Reading a nanobody interface with an archaeal MoaD/ThiS family protein

Target, a MoaD/ThiS family protein from Archaea: MMQQQQHVLIRLVGDGGEHELTMAEGATVREALLAANLLPSLHIVSHEQQVLPMTTALQGDVTLEVTRIASGG

Starting binder, a nanobody (VHH): EVQLVESGGGLVQPGGSLTLSCAASGFLSSSYVLAWYRQAPGKKRELVAFIYDSGRIYYMDSVKGRFTISRDNAKNSVYLQMNSLRAEDTAVYYCAATSPTRIRASWGQGTLVTVSS

Structure prediction before any mutation:
């Protein structure tokens, strides 16, 4: 197998529960939230305590931390 | 590669104010998340505030109402206005920019804020 479409295992933990998602390589953080039925407008996603943009492409298996936030600012 | 330079730290009395600035050099896409973190001696680094490219803003609870984050897209800069400073705010403050193509932030070298009499 050379350059075939690959899948990544995305684990979401924290607010909104635990989810294991199998998604295409390059799926975004936003897409992962939506696949888990979590609203991107009400959550942030972090990796190793670093907040990620919603458009972040996920290129490998990863566990992400989800935090629910109140709108405000 | 984006380089970040913080400035504006210093010694301030309790109740005082400081404005931190973070200027990016090189191209900083509007799709980045810009954030301020801080690390006090002997403590883990913690997220203070961030602003999405959309302008949506978050603050950690302990600074809400006292700190204000803002960005100037034309200047590739983000600011942190810190009011009503307390001894507990003493820390090195770091600017961070996180690209949507990576899961690791780019970091500045930090600027020290000391709140002491």
């Amino acid at each position: 197998m050379m350059q075939q479409q690959q899948h990544v295992l995305i684990r979401l933990v924290g607010d909104g529960g635990e989810h294991e998602l199998t998604m295409a390589e390059g799926a975004t953080v936003r897409e992962a939230l939506l696949a888990a039925n979590l609203l991107p407008s009400l959550h942030i996603v972090s990796h190793e305590q670093q907040v990620l943009p919603m458009t972040t492409a996920l290129q490998g298996d990863v566990t992400l931390e989800v935090t629910r936030i109140a709108s405000g600012g | 590669e984006v380089q970040l330079v913080e400035s504006g730290g210093g010694l301030v009395q309790p109740g005082g104010s400081l404005t931190l600035s973070c200027a990016a050099s090189g191209f900083l896409s509007s799709s980045y998340v810009l954030a301020w973190y801080r690390q006090a001696p002997g403590k883990k680094r913690e997220l203070v505030a961030f602003i999405y490219d959309s302008g949506r803003i978050y603050y950690m609870d302990s600074v809400k109402g006292r700190f204000t984050i803002s960005r100037d897209n034309a200047k590739n800069s983000v600011y942190l206005q810190m009011n009503s400073l307390r001894a507990e705010d003493t820390a090195v403050y770091y600017c961070a920019a996180t690209s949507p193509t990576r899961i690791r932030a780019s970091w500045g070298q930090g600027t020290l804020v000391t709140v002491s009499s």

The site centered on a target loop running from H47 to L58, which offered nonpolar side chains at V51, L52 and P53, along with backbone groups available for hydrogen bonding. Target I44, in a strand, and I69, in another loop, extended the surface. The nanobody met it with framework residues and all three complementarity-determining regions (CDRs). Numbering is sequential along each chain and follows no antibody scheme.

All structures and binding outcomes here are predictions, with no measurements behind them. Each mutant carried one binder edit and was compared with its parent, the best design up to that point.

1. Our calculations indicated that T98M disfavored complex formation. In the parent, T98 of CDR3 hydrogen-bonded to the backbone of target V51 and lay against target L52 and P53. The mutant could not be placed reliably on the target. Methionine is longer and has no hydroxyl, so it may have crowded a spot suited to a compact residue.

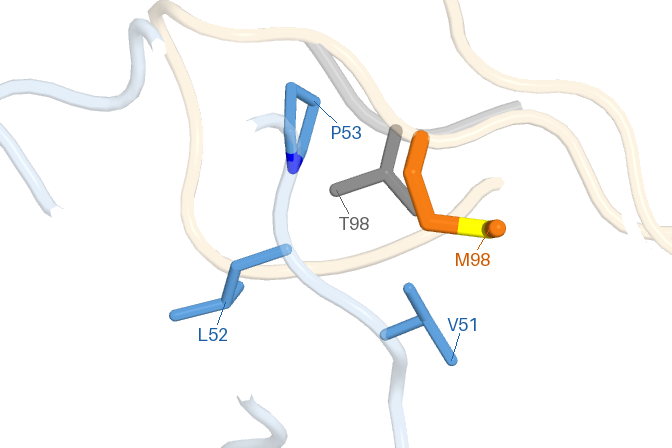
T98M beside target V51, L52 and P53, with the old side chain gray, the new one orange and target residues blue. Dashes in these pictures mark polar contacts in a single prediction; the text follows the consensus of the predictions, so the two can differ.

2. The edit was V33I, and the binder's predicted hold became looser. V33 of CDR1 had rested against target P53, whereas the mutant had no well-defined binding position. Isoleucine keeps the nonpolar, branched character of valine and adds just one carbon, which suggested little spare room beside the proline ring.

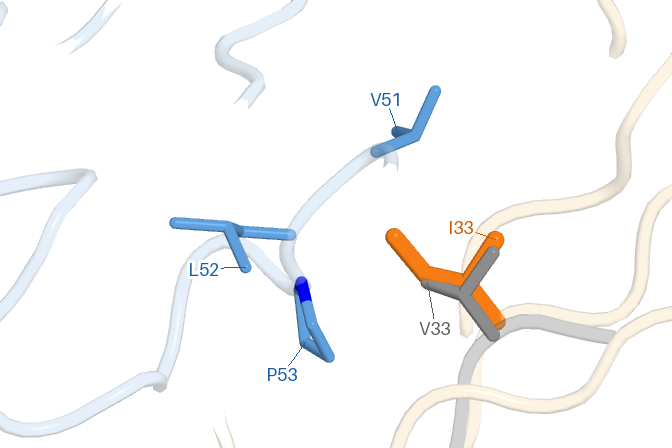
V33I with target V51, L52 and P53.

3. Under R56T, predicted binding was worse. R56 of CDR2 only grazed target S41, yet its replacement left the arrangement of the complex uncertain. Threonine gives up both reach and positive charge. Either might have mattered, but so faint a contact did not explain the result.

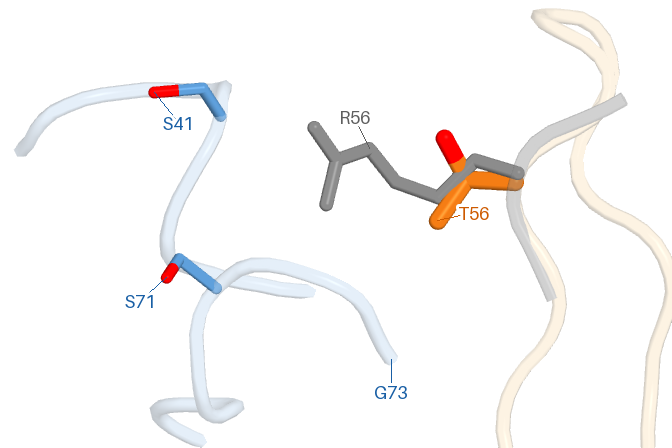
R56T with target S41, S71 and G73.

4. The model suggested that R56K left affinity about where it was. Lysine kept the light touch on target S41 and also brushed target I69. Unlike threonine, it is long, flexible and positively charged, which probably let it stand in for arginine. With no clear gain, the parent was retained.

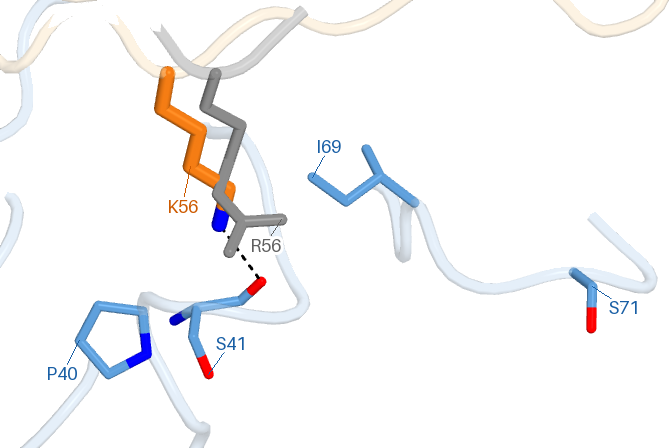
R56K with target P40, S41, I69 and S71.

5. Against the target, T98L was predicted to perform worse than the parent. No dependable interface replaced the contacts of binder T98 with target V51, L52 and P53. Leucine might seem a natural partner for that nonpolar stretch, but like methionine it adds bulk and removes the hydroxyl. These mutants could not separate the two effects.

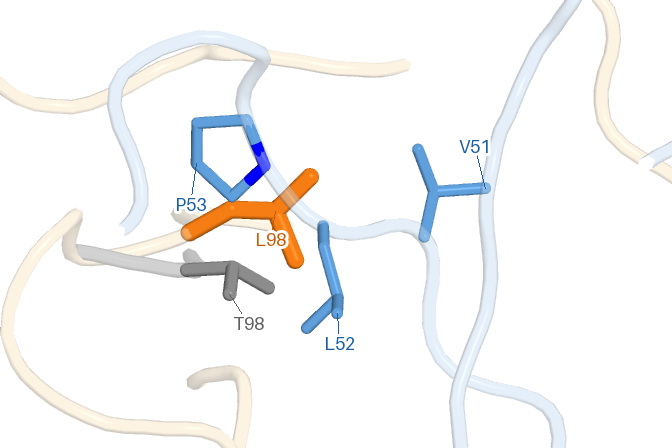
T98L with target V51, L52 and P53.

6. Our calculations indicated that R104G made complex formation less favorable. R104 of CDR3 had only skimmed target Q50, so direct contact hardly accounted for the mutant's uncertain placement. Glycine removes the charge and frees the backbone, which may have unsettled the neighboring binder residues I103 and A105, both of which engaged the target.

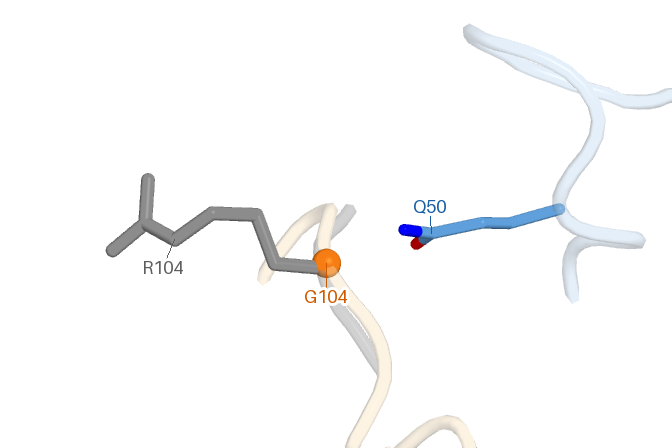
R104G with target Q50.

7. With P100I, the binder's computed hold was looser. P100 of CDR3 had nestled against target P53 and T55 while its backbone hydrogen-bonded to that of target A57. The mutant yielded no trustworthy complex. Proline's ring restricts the backbone, so it may have held CDR3 in a shape that isoleucine could not maintain.

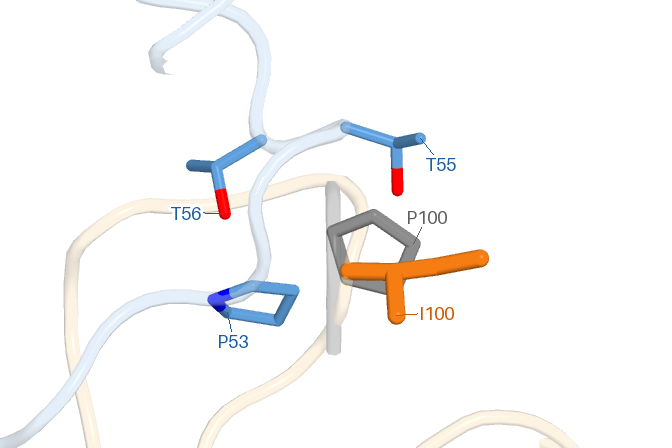
P100I with target P53, T55 and T56.

8. Under R104K, predicted binding was essentially unaffected. Lysine lightly touched target Q50, as arginine had, and also grazed target E48. Approaching that acidic residue brought no evident benefit, and the edit was not kept. A long, positive side chain seemed to preserve whatever glycine had lost.

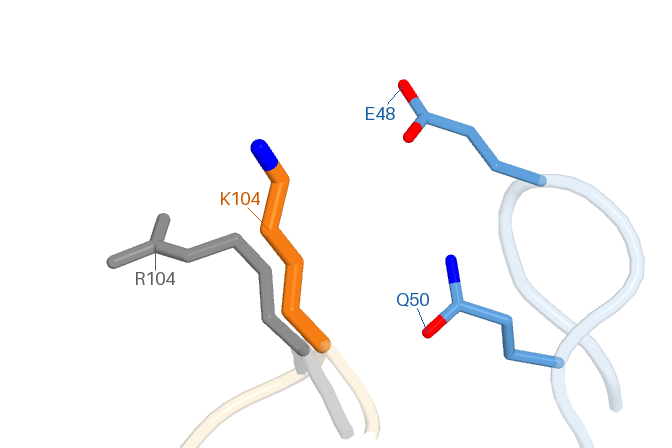
R104K with target E48 and Q50.

9. The model suggested that R56Y left affinity lower than before. Binder R56 had made marginal contact with target S41, and with tyrosine no convincing binding position emerged. Tyrosine is large but uncharged and comparatively rigid, so size alone did not appear to be what this position needed.

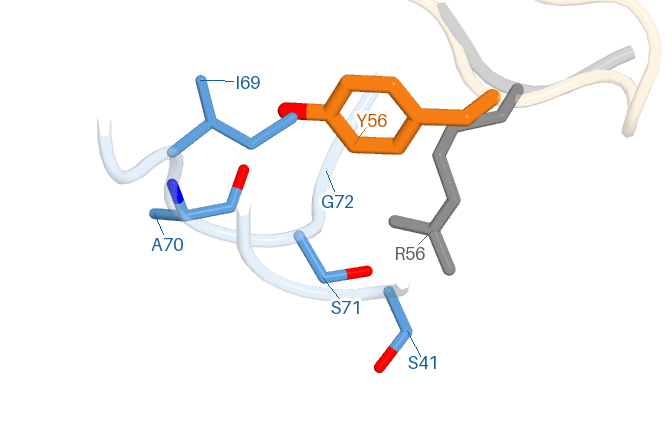
R56Y laid onto the parent's pose, with target S41, I69, A70, S71 and G72.

10. In the predictions, P100Q performed worse against the target than the parent. The proline's contacts with target P53, T55 and A57 gave way to an unresolved interface. Glutamine can form hydrogen bonds but cannot restrain the backbone as proline does. With polar and nonpolar replacements both disfavored, the ring's shape was the likelier requirement.

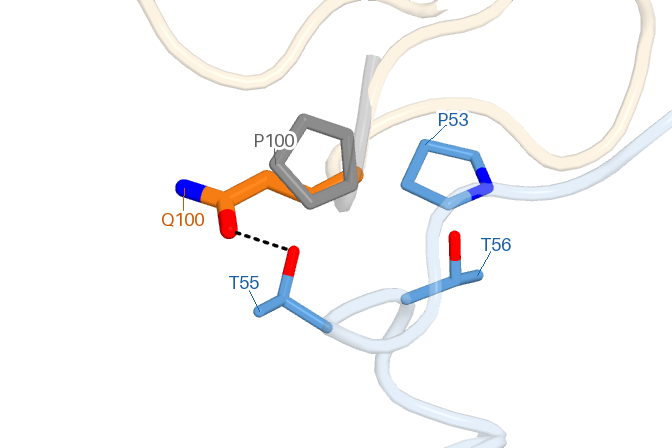
P100Q with target P53, T55 and T56.

11. Our calculations indicated that Y58V was roughly neutral toward complex formation. Y58 of CDR2 leaned on target I69, and valine did the same. A small nonpolar surface apparently served this contact about as well as an aromatic ring. The parent kept its tyrosine.

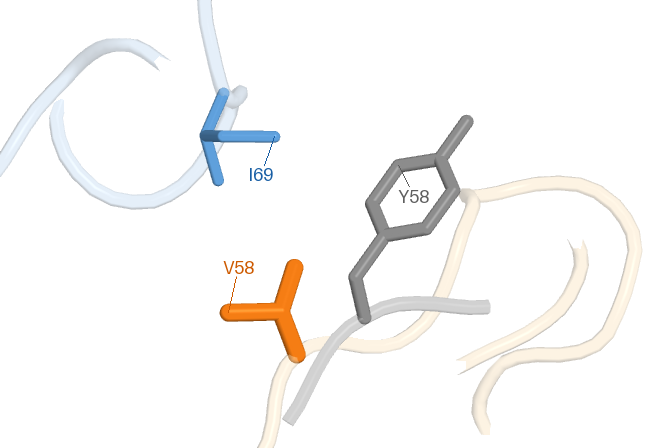
Y58V with target I69.

12. The edit was I57Y, and the predicted hold was neither clearly tighter nor looser. I57 of CDR2 had no persistent contact with the target, and tyrosine just reached G72 near the target's C terminus. Glycine offers a ring little surface to bury, which may explain the indifference. The edit was set aside.

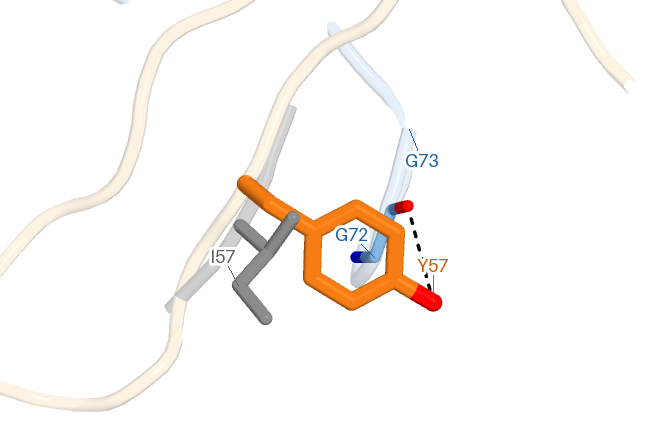
I57Y with target G72 and G73.

13. Under R56N, computed binding was worse. Where the parent's arginine had brushed target S41, the mutant could not be positioned with confidence. Asparagine is a capable hydrogen-bonding partner but is short and neutral, so polarity alone seemed insufficient.

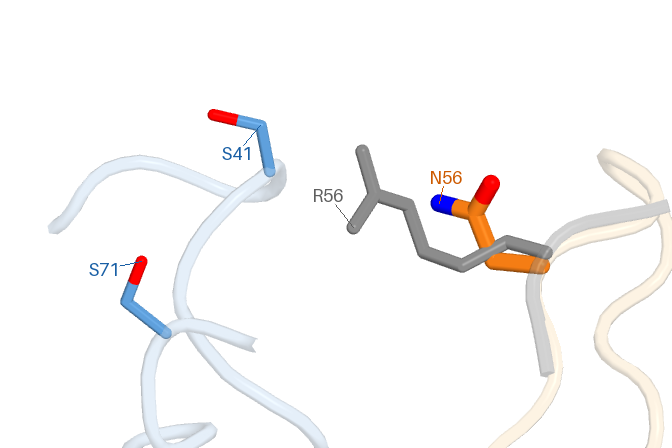
R56N with target S41 and S71.

14. The model suggested that R56L lowered affinity. The slight contact with target S41 again gave way to an ill-defined complex. Leucine mimics some of arginine's hydrocarbon stem and lacks its charged tip, so a nonpolar surface did not seem to be enough either.

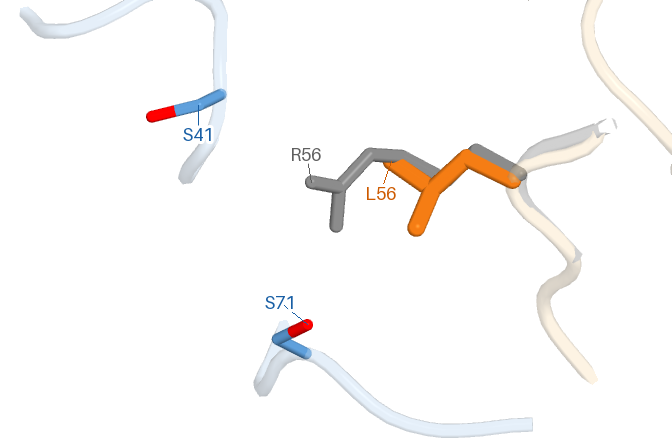
R56L laid onto the parent's pose, with target S41 and S71.

15. Against the target, R56E was predicted to fare worse than the parent. Glutamate kept some length but reversed the charge beside target S41, and no reliable binding position was found. Of the replacements at binder position 56, only lysine had matched arginine. That pointed to reach combined with positive charge, although the contacts showed no salt bridge to account for it.

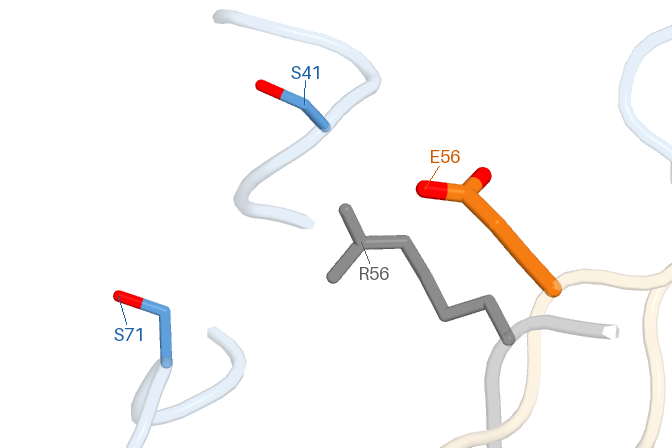
R56E with target S41 and S71.

16. Our calculations indicated that I103L favored complex formation. I103 of CDR3 had sat against target H47 and L52. Leucine preserved that packing, and its backbone gained a hydrogen bond to target H47. The two residues are isomers, but leucine branches farther from the main chain, which may have let the backbone settle into bonding position. This mutant became the parent.

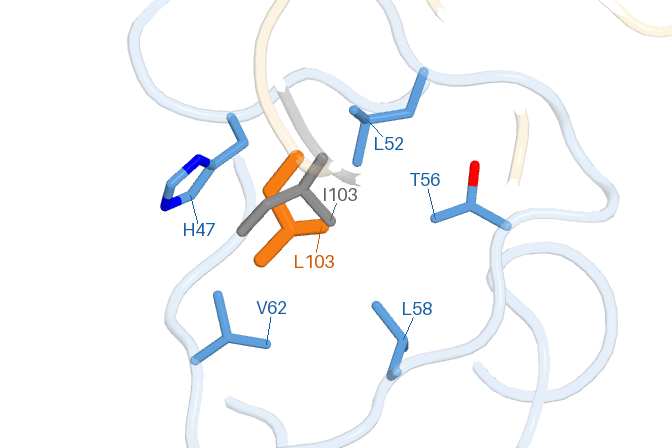
I103L with target H47, L52, T56, L58 and V62.

17. With S54Y added to the I103L parent, the predicted hold became tighter. S54 of CDR2 had made no lasting target contact, and tyrosine only grazed target T55. The larger change came next door, where binder D53 gained packing against target M54 and hydrogen bonds to the backbone of target M54 and T55. Meanwhile, binder T98 lost its hydrogen bond to the backbone of target V51. The tyrosine probably acted indirectly, shifting how CDR2 met the target in a way that outweighed the loss. It was carried forward.

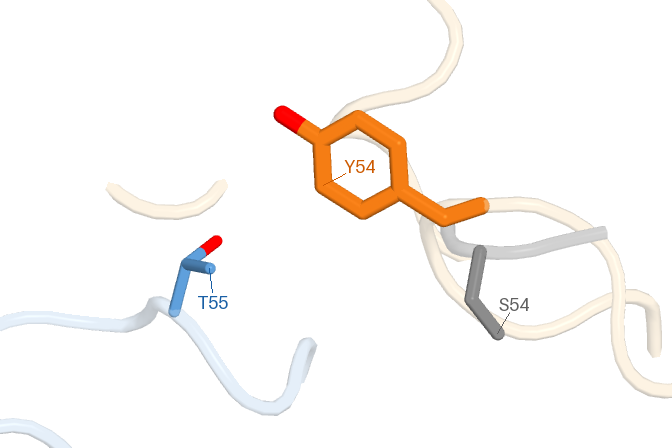
S54Y with target T55.

18. Under R104K, now made in the S54Y/I103L parent, predicted binding was about the same. Arginine and lysine each made only glancing contact with target Q50. The two thus appeared interchangeable in both backgrounds, and arginine stayed.

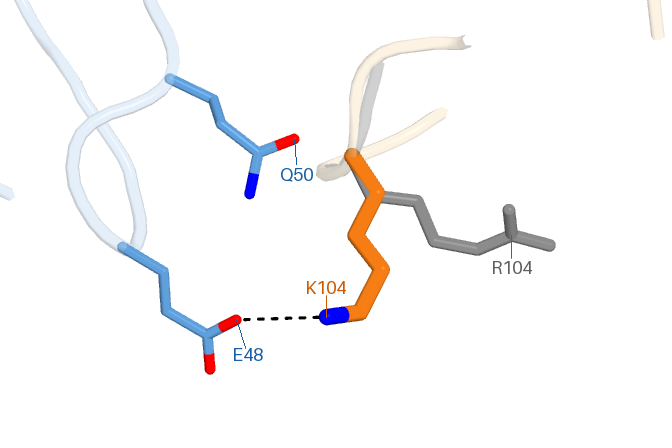
R104K with target E48 and Q50.

19. The model suggested that Y52D left affinity far higher than before. In the parent, Y52 of CDR2 hydrogen-bonded to the backbone of target H43 and pressed against target I44 and M54. Aspartate merely brushed M54, but its neighbors gained contacts: binder Y54 now packed against target R30 and M54, and binder R56 hydrogen-bonded to the backbone of target H43. Removing the bulky ring plausibly let CDR2 seat differently, although the new negative charge may also have contributed. The edit was kept.

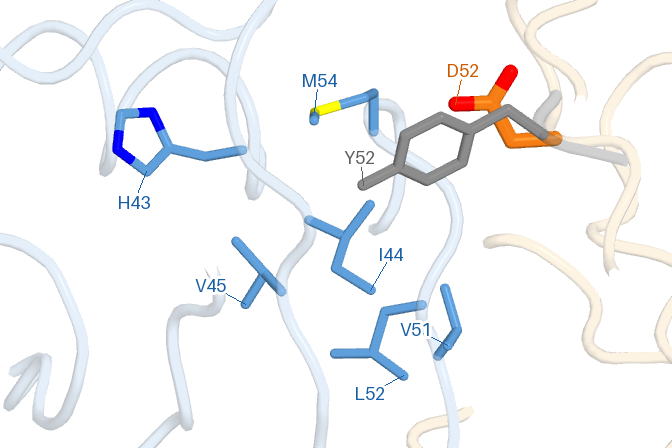
Y52D with target H43, I44, V45, V51, L52 and M54.

The best design overall was Y52D/S54Y/I103L, which was predicted to bind far better than the start and had a confidently modelled interface.

Its sequence: EVQLVESGGGLVQPGGSLTLSCAASGFLSSSYVLAWYRQAPGKKRELVAFIDDYGRIYYMDSVKGRFTISRDNAKNSVYLQMNSLRAEDTAVYYCAATSPTRLRASWGQGTLVTVSS

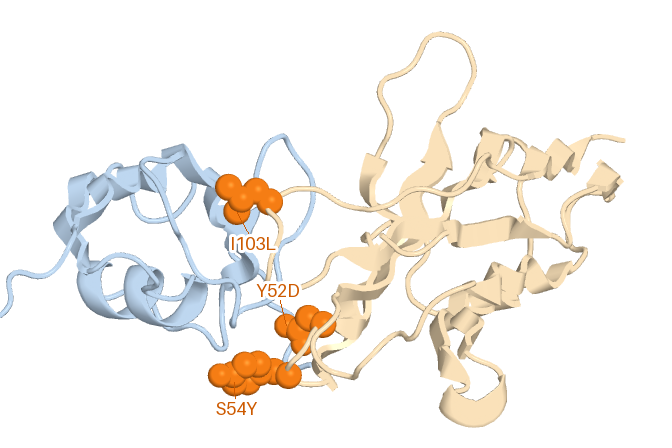
The whole final complex, with the target pale blue, the binder pale orange and the Y52D/S54Y/I103L side chains as orange spheres.

The predictions favored a binder that covered the target's nonpolar patch closely and hydrogen-bonded to the backbone around it. In the best design, binder V33, L47, F50, T98 and P100 together covered target I44, V51 and P53. Binder Y37 and P100 bonded to the backbone of target V51 and A57, respectively, while binder A105 and W107 engaged target Q50. Among the tested positions, the preferences were for compact valine at 33 and threonine at 98, proline at 100, and leucine at 103 against target H47 and L52.

In CDR2, the predictions favored a small aspartate at 52 together with tyrosine at 54, though D52 was never tried without Y54. In that combination, binder D53 bonded to target M54 and T55, binder Y54 lay against target R30 and M54, and binder R56 reached the backbone of target P40 and H43. Long, positive side chains suited binder positions 56 and 104, while 57 tolerated tyrosine and 58 tolerated valine. The changes to avoid, by these predictions, were added bulk at 33 or 98, loss of the proline at 100, glycine at 104, and neutral or acidic residues at 56.